# Shaping an antibody against a DUF1508 protein from Nisaea

The surface this antibody covers is made of β-strands and adjoining loops, with aromatic side chains set among charged and polar ones. It belongs to a DUF1508 domain-containing protein from Nisaea, of which the sequence shown may be one domain.

Target: MIEIYIECWASPDGIRYPWSIWQDGRQVDSSHATSLYENPDEAEEAARKYCNDVLKTSPSNVVRL

Starting antibody Fv: VH: QVQLQQSGAELVKPGASVKISCKASGYTFTSSISNWVKQRPGKGLEWIGQINHYNGDTNYNGKFKGKATLTADKSSSTAYMQFSSLTSEDSAVYFCARGHIVPPGAMDYWGQGTTLTVSS VL: DIQMTQTTSSLSASLGDRVSISCRASQDINYDLNWYQQKPDGTVKLLIHYTYFWGSGVPSRFSGSGFGTDYSLTITNLEQEDIATYFCQQSLELPLTFGAGTKLEIK

A model of the two together, with the target as the first chain:
């Protein structure tokens, strides 16, 4: 079971939305070190694309934190 | 509310074993990890290790390998740390701290600490 | 292992002051640096994660900065409740490691 989490990180410079991908309770990948998106829709779109293009699968769920 | 409730203070003799508990509430236990941290008076913080609550996988600081054993009980949402062969150097406050939900590697909620005193 | 160094062990300041606490890593940690506050009663709270980002419920007068090996925590408009010890911690690799802490006192 693949789940996408859209995380919400606040700072003085604004809010950023990295994504992380989880399989059976384990984080298998994230955008933490590569991309901190400025809106949650952009992060979700990027995460879904990553699942399709890299992981070759569809997510079972997307959770916005 | 996220809460980590640790078991009470322990007073034990050298050579004994002790098991400290950390009961979690207010979040999904199996989607997180527990970190364990040692603090002696006037000393800094030392990371002992971590346990994945979903599958039981552990990572230990080499300094504590063979000394500490980390386990978790999904049914009670409780993480455990057991020490063996205790010495006075093990007298410290021990914390459990939640990891991996957000952000990875950071310990976003901490238990209240458990004081362990090893004396003869 | 990555060593974390906080060269200032204690710091005194006045209410309303701006203070900065430094932390240096023994190698580049690529912003994977967190800050914790330990109150005198022993309770610990995450202040800053990934160099810049606030932990839950953290007042905006706390901010983080840095890159590479050099990081700092800045507290503005210092309040009585900020009396605490502040620890940095890297999460780039295991074992997770902490600085020795910087104790902040209000004079």
């Amino acid at each position: 079971m693949i789940e996408i989490y859209i995380e919400c990180w606040a700072s003085p410079d604004g809010i950023r939305y990295p994504w992380s991908i989880w399989q059976d309770g384990r984080q298998v990948d994230s955008s933490h070190a590569t991309s901190l998106y400025e809106n949650p829709d952009e992060a979700e779109e990027a995460a879904r694309k990553y699942c399709n293009d890299v992981l070759k699968t569809s997510p079972s769920n997307v959770v916005r934190l | 509310q996220v809460q980590l409730q640790q078991s009470g203070a322990e007073l034990v003799k050298p050579g004994a074993s002790v098991k400290i508990s950390c009961k979690a509430s207010g979040y999904t236990f199996t989607s997180s990890i527990s970190n364990w941290v040692k603090q002696r008076p006037g000393k800094g913080l030392e990371w002992i290790g971590q346990i994945n609550h979903y599958n039981g996988d552990t990572n230990y600081n080499g300094k504590f390998k063979g000394k500490a054993t980390l386990t978790a009980d999904k049914s009670s949402s409780t993480a455990y740390m057991q020490f063996s062969s205790l010495t006075s150097e093990d007298s410290a406050v021990y914390f459990c701290a939640r990891g991996h939900i957000v952000p990875p590697g950071a310990m976003d909620y901490w238990g209240q600490g458990t004081t362990l005193t090893v004396s003869s | 292992d990555i060593q974390m160094t906080q060269t200032t062990s204690s710091l005194s300041a006045s209410l309303g002051d701006r203070v900065s606490i430094s932390c240096r890593a023994s190698q580049d940690i690529n912003y994977d640096l967190n800050w914790y506050q330990q109150k005198p009663d022993g309770t610990v709270k995450l202040l800053i994660h990934y160099t810049y980002f606030w932990g839950s419920g953290v007042p905006s007068r706390f901010s983080g900065s840095g890159f590479g090996t050099d990081y700092s925590l800045t507290i503005t408009n210092l309040e009585q409740e900020d009396i605490a010890t502040y620890f940095c911690q890297q999460s780039l690799e295991l074992p997770l490691t902490f600085g020795a802490g910087t104790k902040l006192e209000i004079k």

Binder residues are marked HC (heavy chain) or LC (light chain), and unmarked residues are the target's. Numbering is sequential along each chain. All structures and outcomes are computed, not measured, so rankings reflect predicted binding. Each variant is built on the running best and compared with it.

## The second CDR loops and their neighbours

Variant 1 puts histidine in place of HC Pro104, which rests against His32, and isoleucine in place of LC Trp54, which covers Ala10, Ser11 and Pro12 and shares a backbone hydrogen bond with Ala10. It ranks far worse. No reliable bound structure emerges, so contacts cannot explain the drop, though losing a rigid proline or a broad ring might.

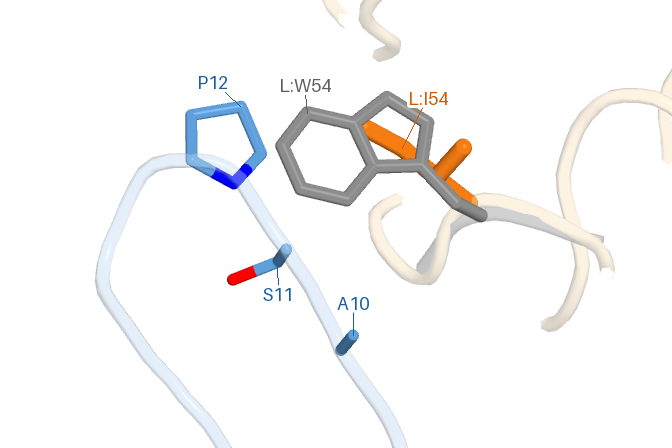
Isoleucine (new, orange) in place of LC Trp54 (old, gray) is laid onto the earlier pose beside target Ala10, Ser11 and Pro12 (blue). Throughout, dashed lines are the polar contacts of just the one model drawn; the text goes by what most predictions agree on, which may be fewer bonds.

Variant 2 has tryptophan in place of HC Tyr54, which touches Asp24, and methionine in place of LC Phe53, which lies against Trp9, Ala10, Ser11, Arg16 and Leu36. The pair ranks far worse, and the binder's placement is uncertain. A flexible chain may replace a flat ring poorly, but either swap could be responsible.

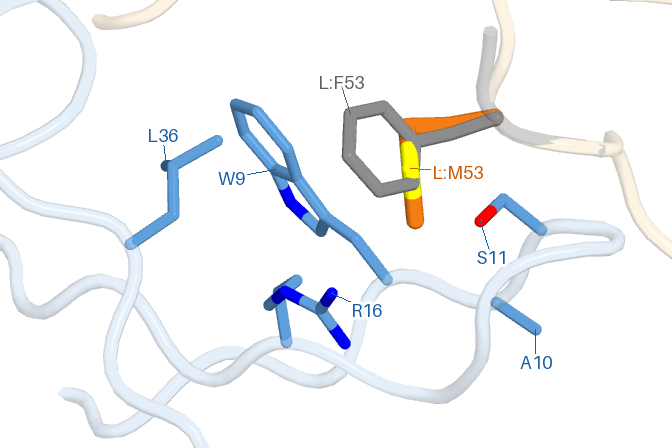
Methionine in place of LC Phe53 is overlaid on the earlier pose near Trp9, Arg16 and Leu36.

Variant 3 carries glutamine in place of HC Asp57, tryptophan in place of HC Val102 and threonine in place of LC Tyr50. The aspartate has no lasting partner, the valine meets Glu7 and Trp9, and the tyrosine meets Trp9. The ranking is about the same, so the start remains the running best. The glutamine finds no steady contact, the threonine keeps Trp9, and the tryptophan additionally reaches Pro18 and Ser30. The swaps may be neutral or may offset one another.

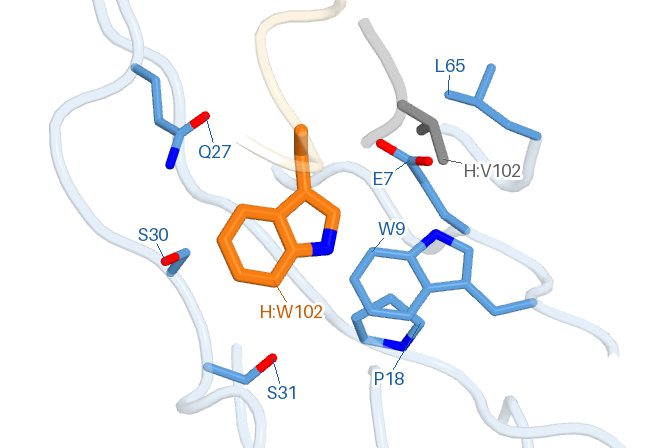
Tryptophan in place of HC Val102 is shown with Glu7, Trp9, Pro18 and Ser30.

Variant 4 puts isoleucine in place of both LC His49, a framework residue, and LC Phe53, each of which leans on Trp9. It ranks far worse, with no dependable pose. Branched aliphatic side chains may fit the target's indole less well than rings do.

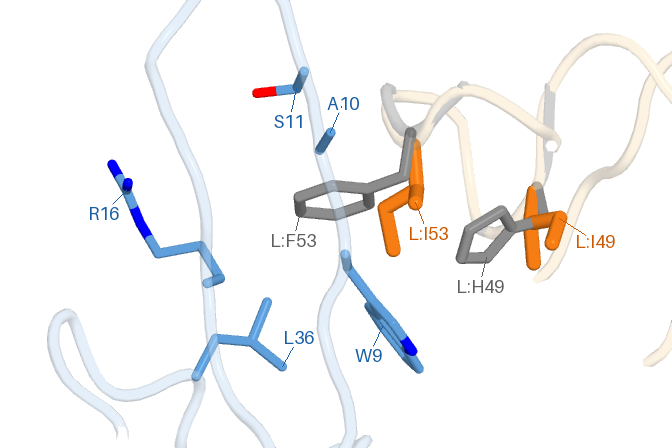
Isoleucines in place of LC His49 and LC Phe53 are laid onto the earlier pose near Trp9, Arg16 and Leu36.

Variant 5 combines alanine in place of HC Asn52, phenylalanine in place of HC Asn55 and aspartate in place of LC Phe53. Both asparagines graze Arg26, while LC Phe53 covers the patch around Trp9. This combination ranks far worse and cannot be placed with confidence. Burying a carboxylate against that patch is one plausible cost.

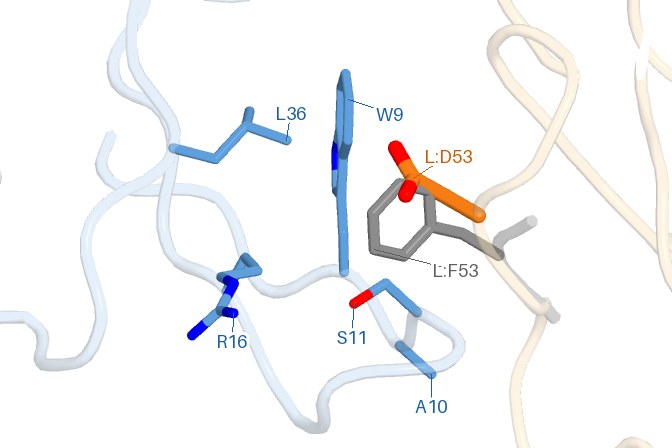
Aspartate in place of LC Phe53 appears with Trp9, Ala10, Ser11, Arg16 and Leu36.

## The heavy-chain CDR3 and the light-chain CDR2

Variant 6 has glycine in place of HC Tyr54, tyrosine in place of HC His100 and phenylalanine in place of LC Trp54. The old residues touch, respectively, Asp24, nothing consistently, and Ala10 through Pro12. It ranks worse, and its pose is uncertain. Glycine removes a side chain and may loosen its loop, although its effect is not isolated.

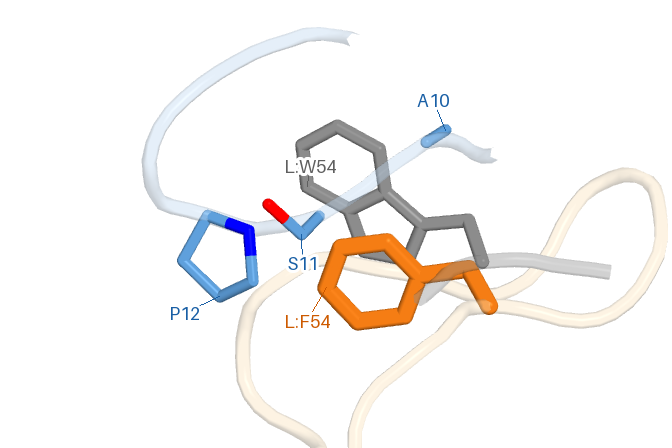
Phenylalanine in place of LC Trp54 is drawn beside Ala10, Ser11 and Pro12.

Variant 7 puts arginine in place of HC His100, which lacks a steady partner, and tyrosine in place of LC Trp54, which lies along Ala10 through Pro12. It ranks better and becomes the running best. The arginine forms a salt bridge with Glu7, while the tyrosine preserves the old packing and backbone bond. Elsewhere, HC Ile33 meets Trp22, and HC Asn52 and HC Asn55 hydrogen-bond to the backbones of Gly25 and Asp24. The charge pair is a plausible contributor, but the two swaps share the credit.

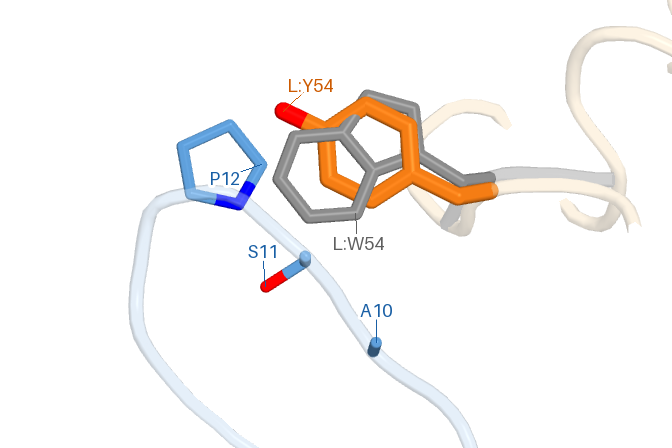
Tyrosine in place of LC Trp54 is shown with Ala10, Ser11 and Pro12.

Variant 8 makes one swap, isoleucine in place of HC Pro103, which touches Trp9. It ranks far better and is carried forward. The isoleucine spans Trp9 and His32, and the backbones of HC Ile101 and HC Val102 gain hydrogen bonds to Glu7 and Gln27, though HC Asn55 loses its bond to Asp24. Removing proline's constraint probably lets the loop settle against the strands while a larger hydrophobic group reaches both rings.

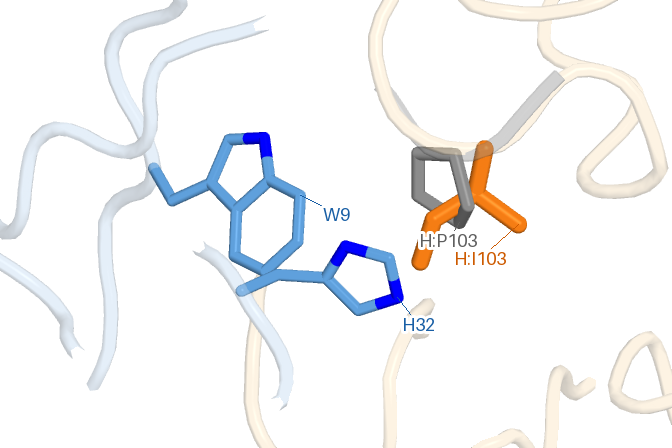
Isoleucine in place of HC Pro103 appears with Trp9 and His32.

Variant 9 has glutamate in place of LC Tyr52, which only brushes Ala10, Ser11 and Pro12. Its rank is essentially unchanged, and the swap is not kept. The glutamate contacts Ser11 but sits near the negative Asp13, so any gain may be cancelled by repulsion.

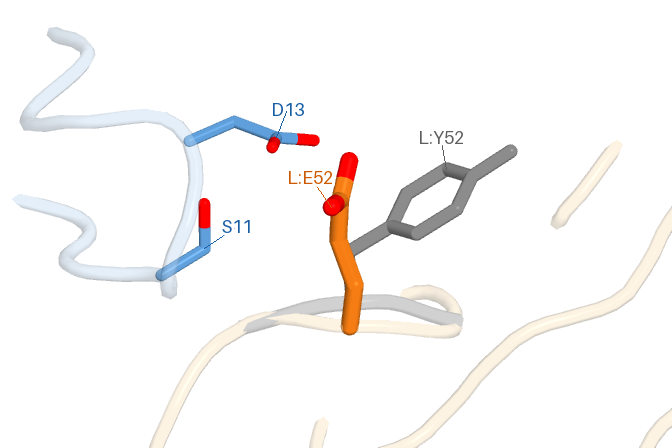
Glutamate in place of LC Tyr52 is drawn with Ser11 and Asp13.

Variant 10 puts asparagine in place of LC Tyr50, which now contacts Trp9 and His32 and hydrogen-bonds to the latter's backbone. This single swap ranks far worse. The asparagine retains only Trp9, and new bonds from LC Asp32 to His32 and from the HC Ile101 backbone to Trp22 do not compensate. Reaching His32 seems important here. That could explain why threonine is tolerated in variant 3, where the tyrosine it replaces touches only Trp9.

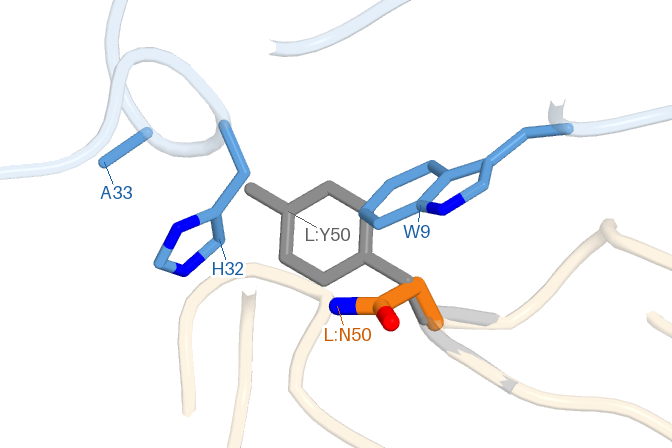
Asparagine in place of LC Tyr50 is shown near Trp9, His32 and Ala33.

Variant 11 pairs valine in place of HC Ile101 with glutamate in place of the peripheral LC Tyr52. The isoleucine lies against Tyr5, Trp22 and Leu65, with backbone bonds to Glu7 and Gln27. The variant ranks about level with the running best, which stands. Valine keeps those contacts and adds backbone bonds to Ser20 and Trp22, while the glutamate again meets Ser11 near Asp13. Given variant 9, trimming the isoleucine appears to matter little.

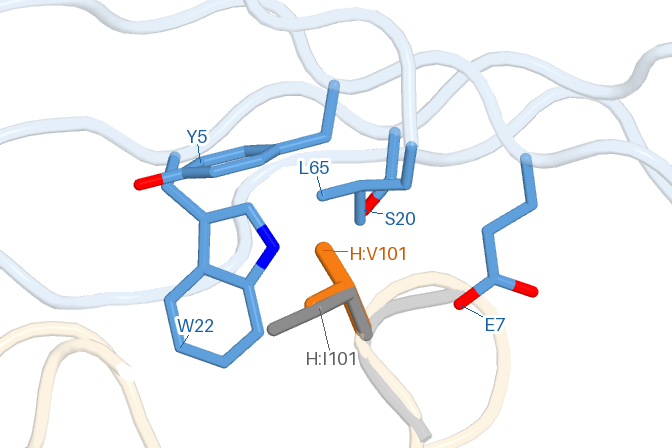
Valine in place of HC Ile101 appears among Tyr5, Glu7, Ser20, Trp22 and Leu65.

Variant 12 carries histidine in place of HC Arg100, leucine in place of LC Tyr50 and serine in place of LC Phe53. The old residues engage Glu7, Trp9 with His32, and the patch around Trp9, respectively. It ranks far worse. The histidine touches Trp9 and trades the salt bridge for a hydrogen bond, the leucine keeps the packing without the bond to His32, and the serine reaches only Trp9. The backbones of HC Ile101 and HC Val102 also release Glu7. Lost charge pairing and aromatic coverage probably outweigh new bonds to Glu3 and Trp22.

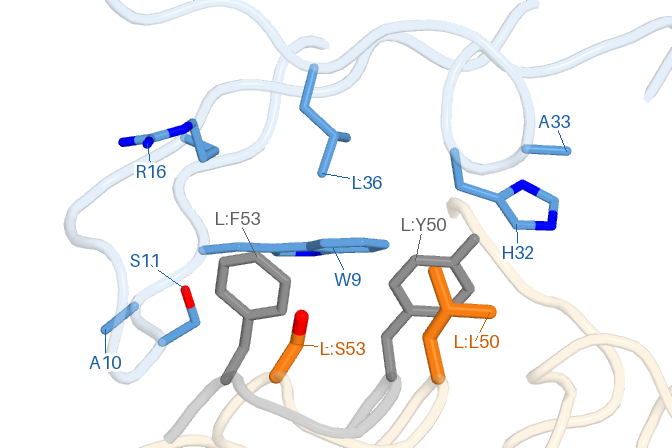
Serine in place of LC Phe53 and leucine in place of LC Tyr50 are drawn with Trp9, Arg16, His32 and Leu36.

## Around the target's Tyr5 and His32

Variant 13 has tryptophan in place of HC Ile101, aspartate in place of LC Tyr31 and tyrosine in place of LC Asp32. The isoleucine contacts Tyr5, Trp22 and Leu65, LC Tyr31 has no lasting partner, and LC Asp32 grazes His32. The trio ranks better and becomes the running best.

The tryptophan rests on Tyr5 and Leu65 and adds backbone bonds to Ser20 and Trp22. LC Tyr32 both presses against His32 and hydrogen-bonds to it, while LC Asp31 stays unengaged. HC Asn55 regains Asp24, but LC Tyr50 loses its bond to His32, and LC Phe53 leaves Arg16 and Leu36. The new aromatic packing may matter more than the added backbone bonds, which variant 11 makes without benefit, but no swap is isolated.

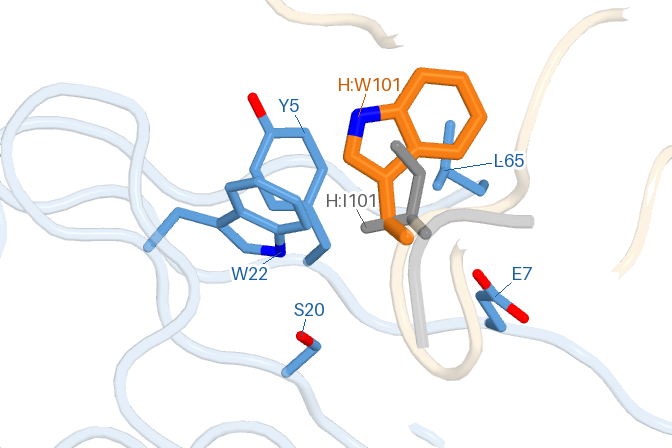
Tryptophan in place of HC Ile101 is shown among Tyr5, Glu7, Ser20, Trp22 and Leu65.

Variant 14 puts valine in place of HC Tyr54, which covers Met1, Asp24 and Gly25, and arginine in place of both LC Tyr32 and LC Tyr50. Both light-chain tyrosines touch His32, and the second also meets Trp9. The result ranks far worse and yields no trustworthy pose. Losing the rings or crowding positive charges together could account for it.

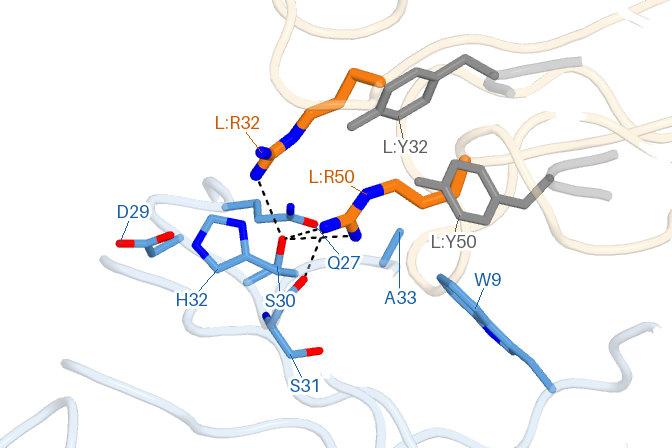
Arginines in place of LC Tyr32 and LC Tyr50 appear with Trp9, Asp29 and His32.

Variant 15 has methionine in place of HC Ser31, which skims Glu3 and Tyr5. The ranking hardly moves, and the swap is not kept. The methionine reaches Met1, but a contact at the target's terminus may be too peripheral to help.

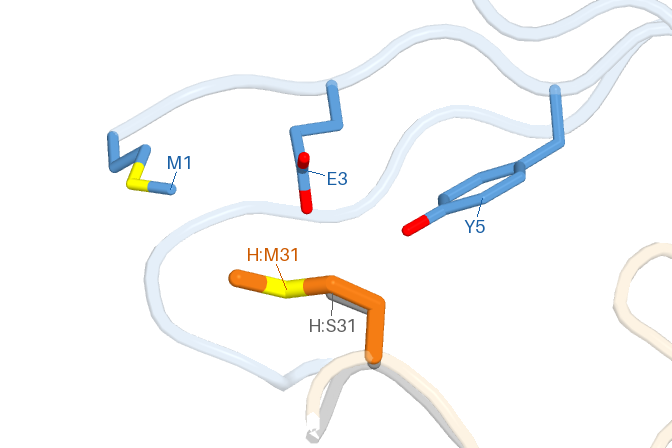
Methionine in place of HC Ser31 is drawn with Met1, Glu3 and Tyr5.

## The interface as a whole

Variant 13 is the overall best, ranking far better than the start with a confidently predicted interface. It carries HC Arg100 and LC Tyr54 from variant 7, HC Ile103 from variant 8, and its own HC Trp101, LC Asp31 and LC Tyr32.

Final design: VH: QVQLQQSGAELVKPGASVKISCKASGYTFTSSISNWVKQRPGKGLEWIGQINHYNGDTNYNGKFKGKATLTADKSSSTAYMQFSSLTSEDSAVYFCARGRWVIPGAMDYWGQGTTLTVSS VL: DIQMTQTTSSLSASLGDRVSISCRASQDINDYLNWYQQKPDGTVKLLIHYTYFYGSGVPSRFSGSGFGTDYSLTITNLEQEDIATYFCQQSLELPLTFGAGTKLEIK

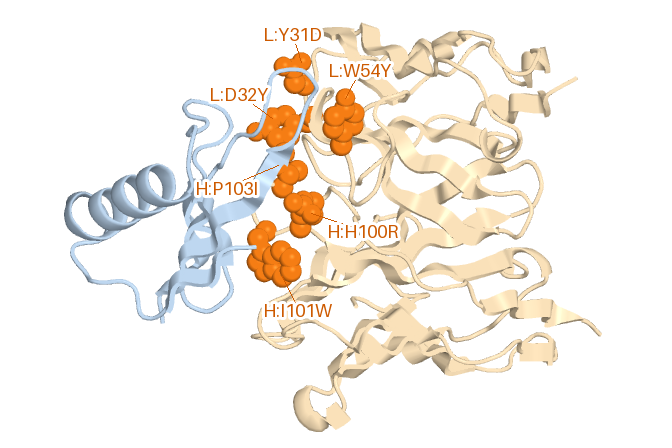
The final complex shows the target in pale blue, the binder in pale orange and the changed side chains as orange spheres.

The predictions favor a heavy-chain CDR3 whose backbone hydrogen-bonds to the target's strands, with a positive charge at HC 100 facing Glu7 and hydrophobic side chains at HC 101 and HC 102, against Tyr5 and Trp9 respectively. The clearest single gain is isoleucine at HC 103, bridging Trp9 and His32.

On the light chain, they favor aromatic coverage: tyrosines at LC 32 and LC 50 around His32, phenylalanine at LC 53 against Trp9, and tyrosine or tryptophan at LC 54 along Ala10 through Pro12. The swaps at HC 31 and LC 52 make little difference.

They disfavor proline at HC 103 and a short polar residue at LC 50 once that position reaches His32. Every variant replacing LC Phe53 or HC Tyr54 also ranks worse or far worse, though always alongside other swaps, so both rings are prudent to keep.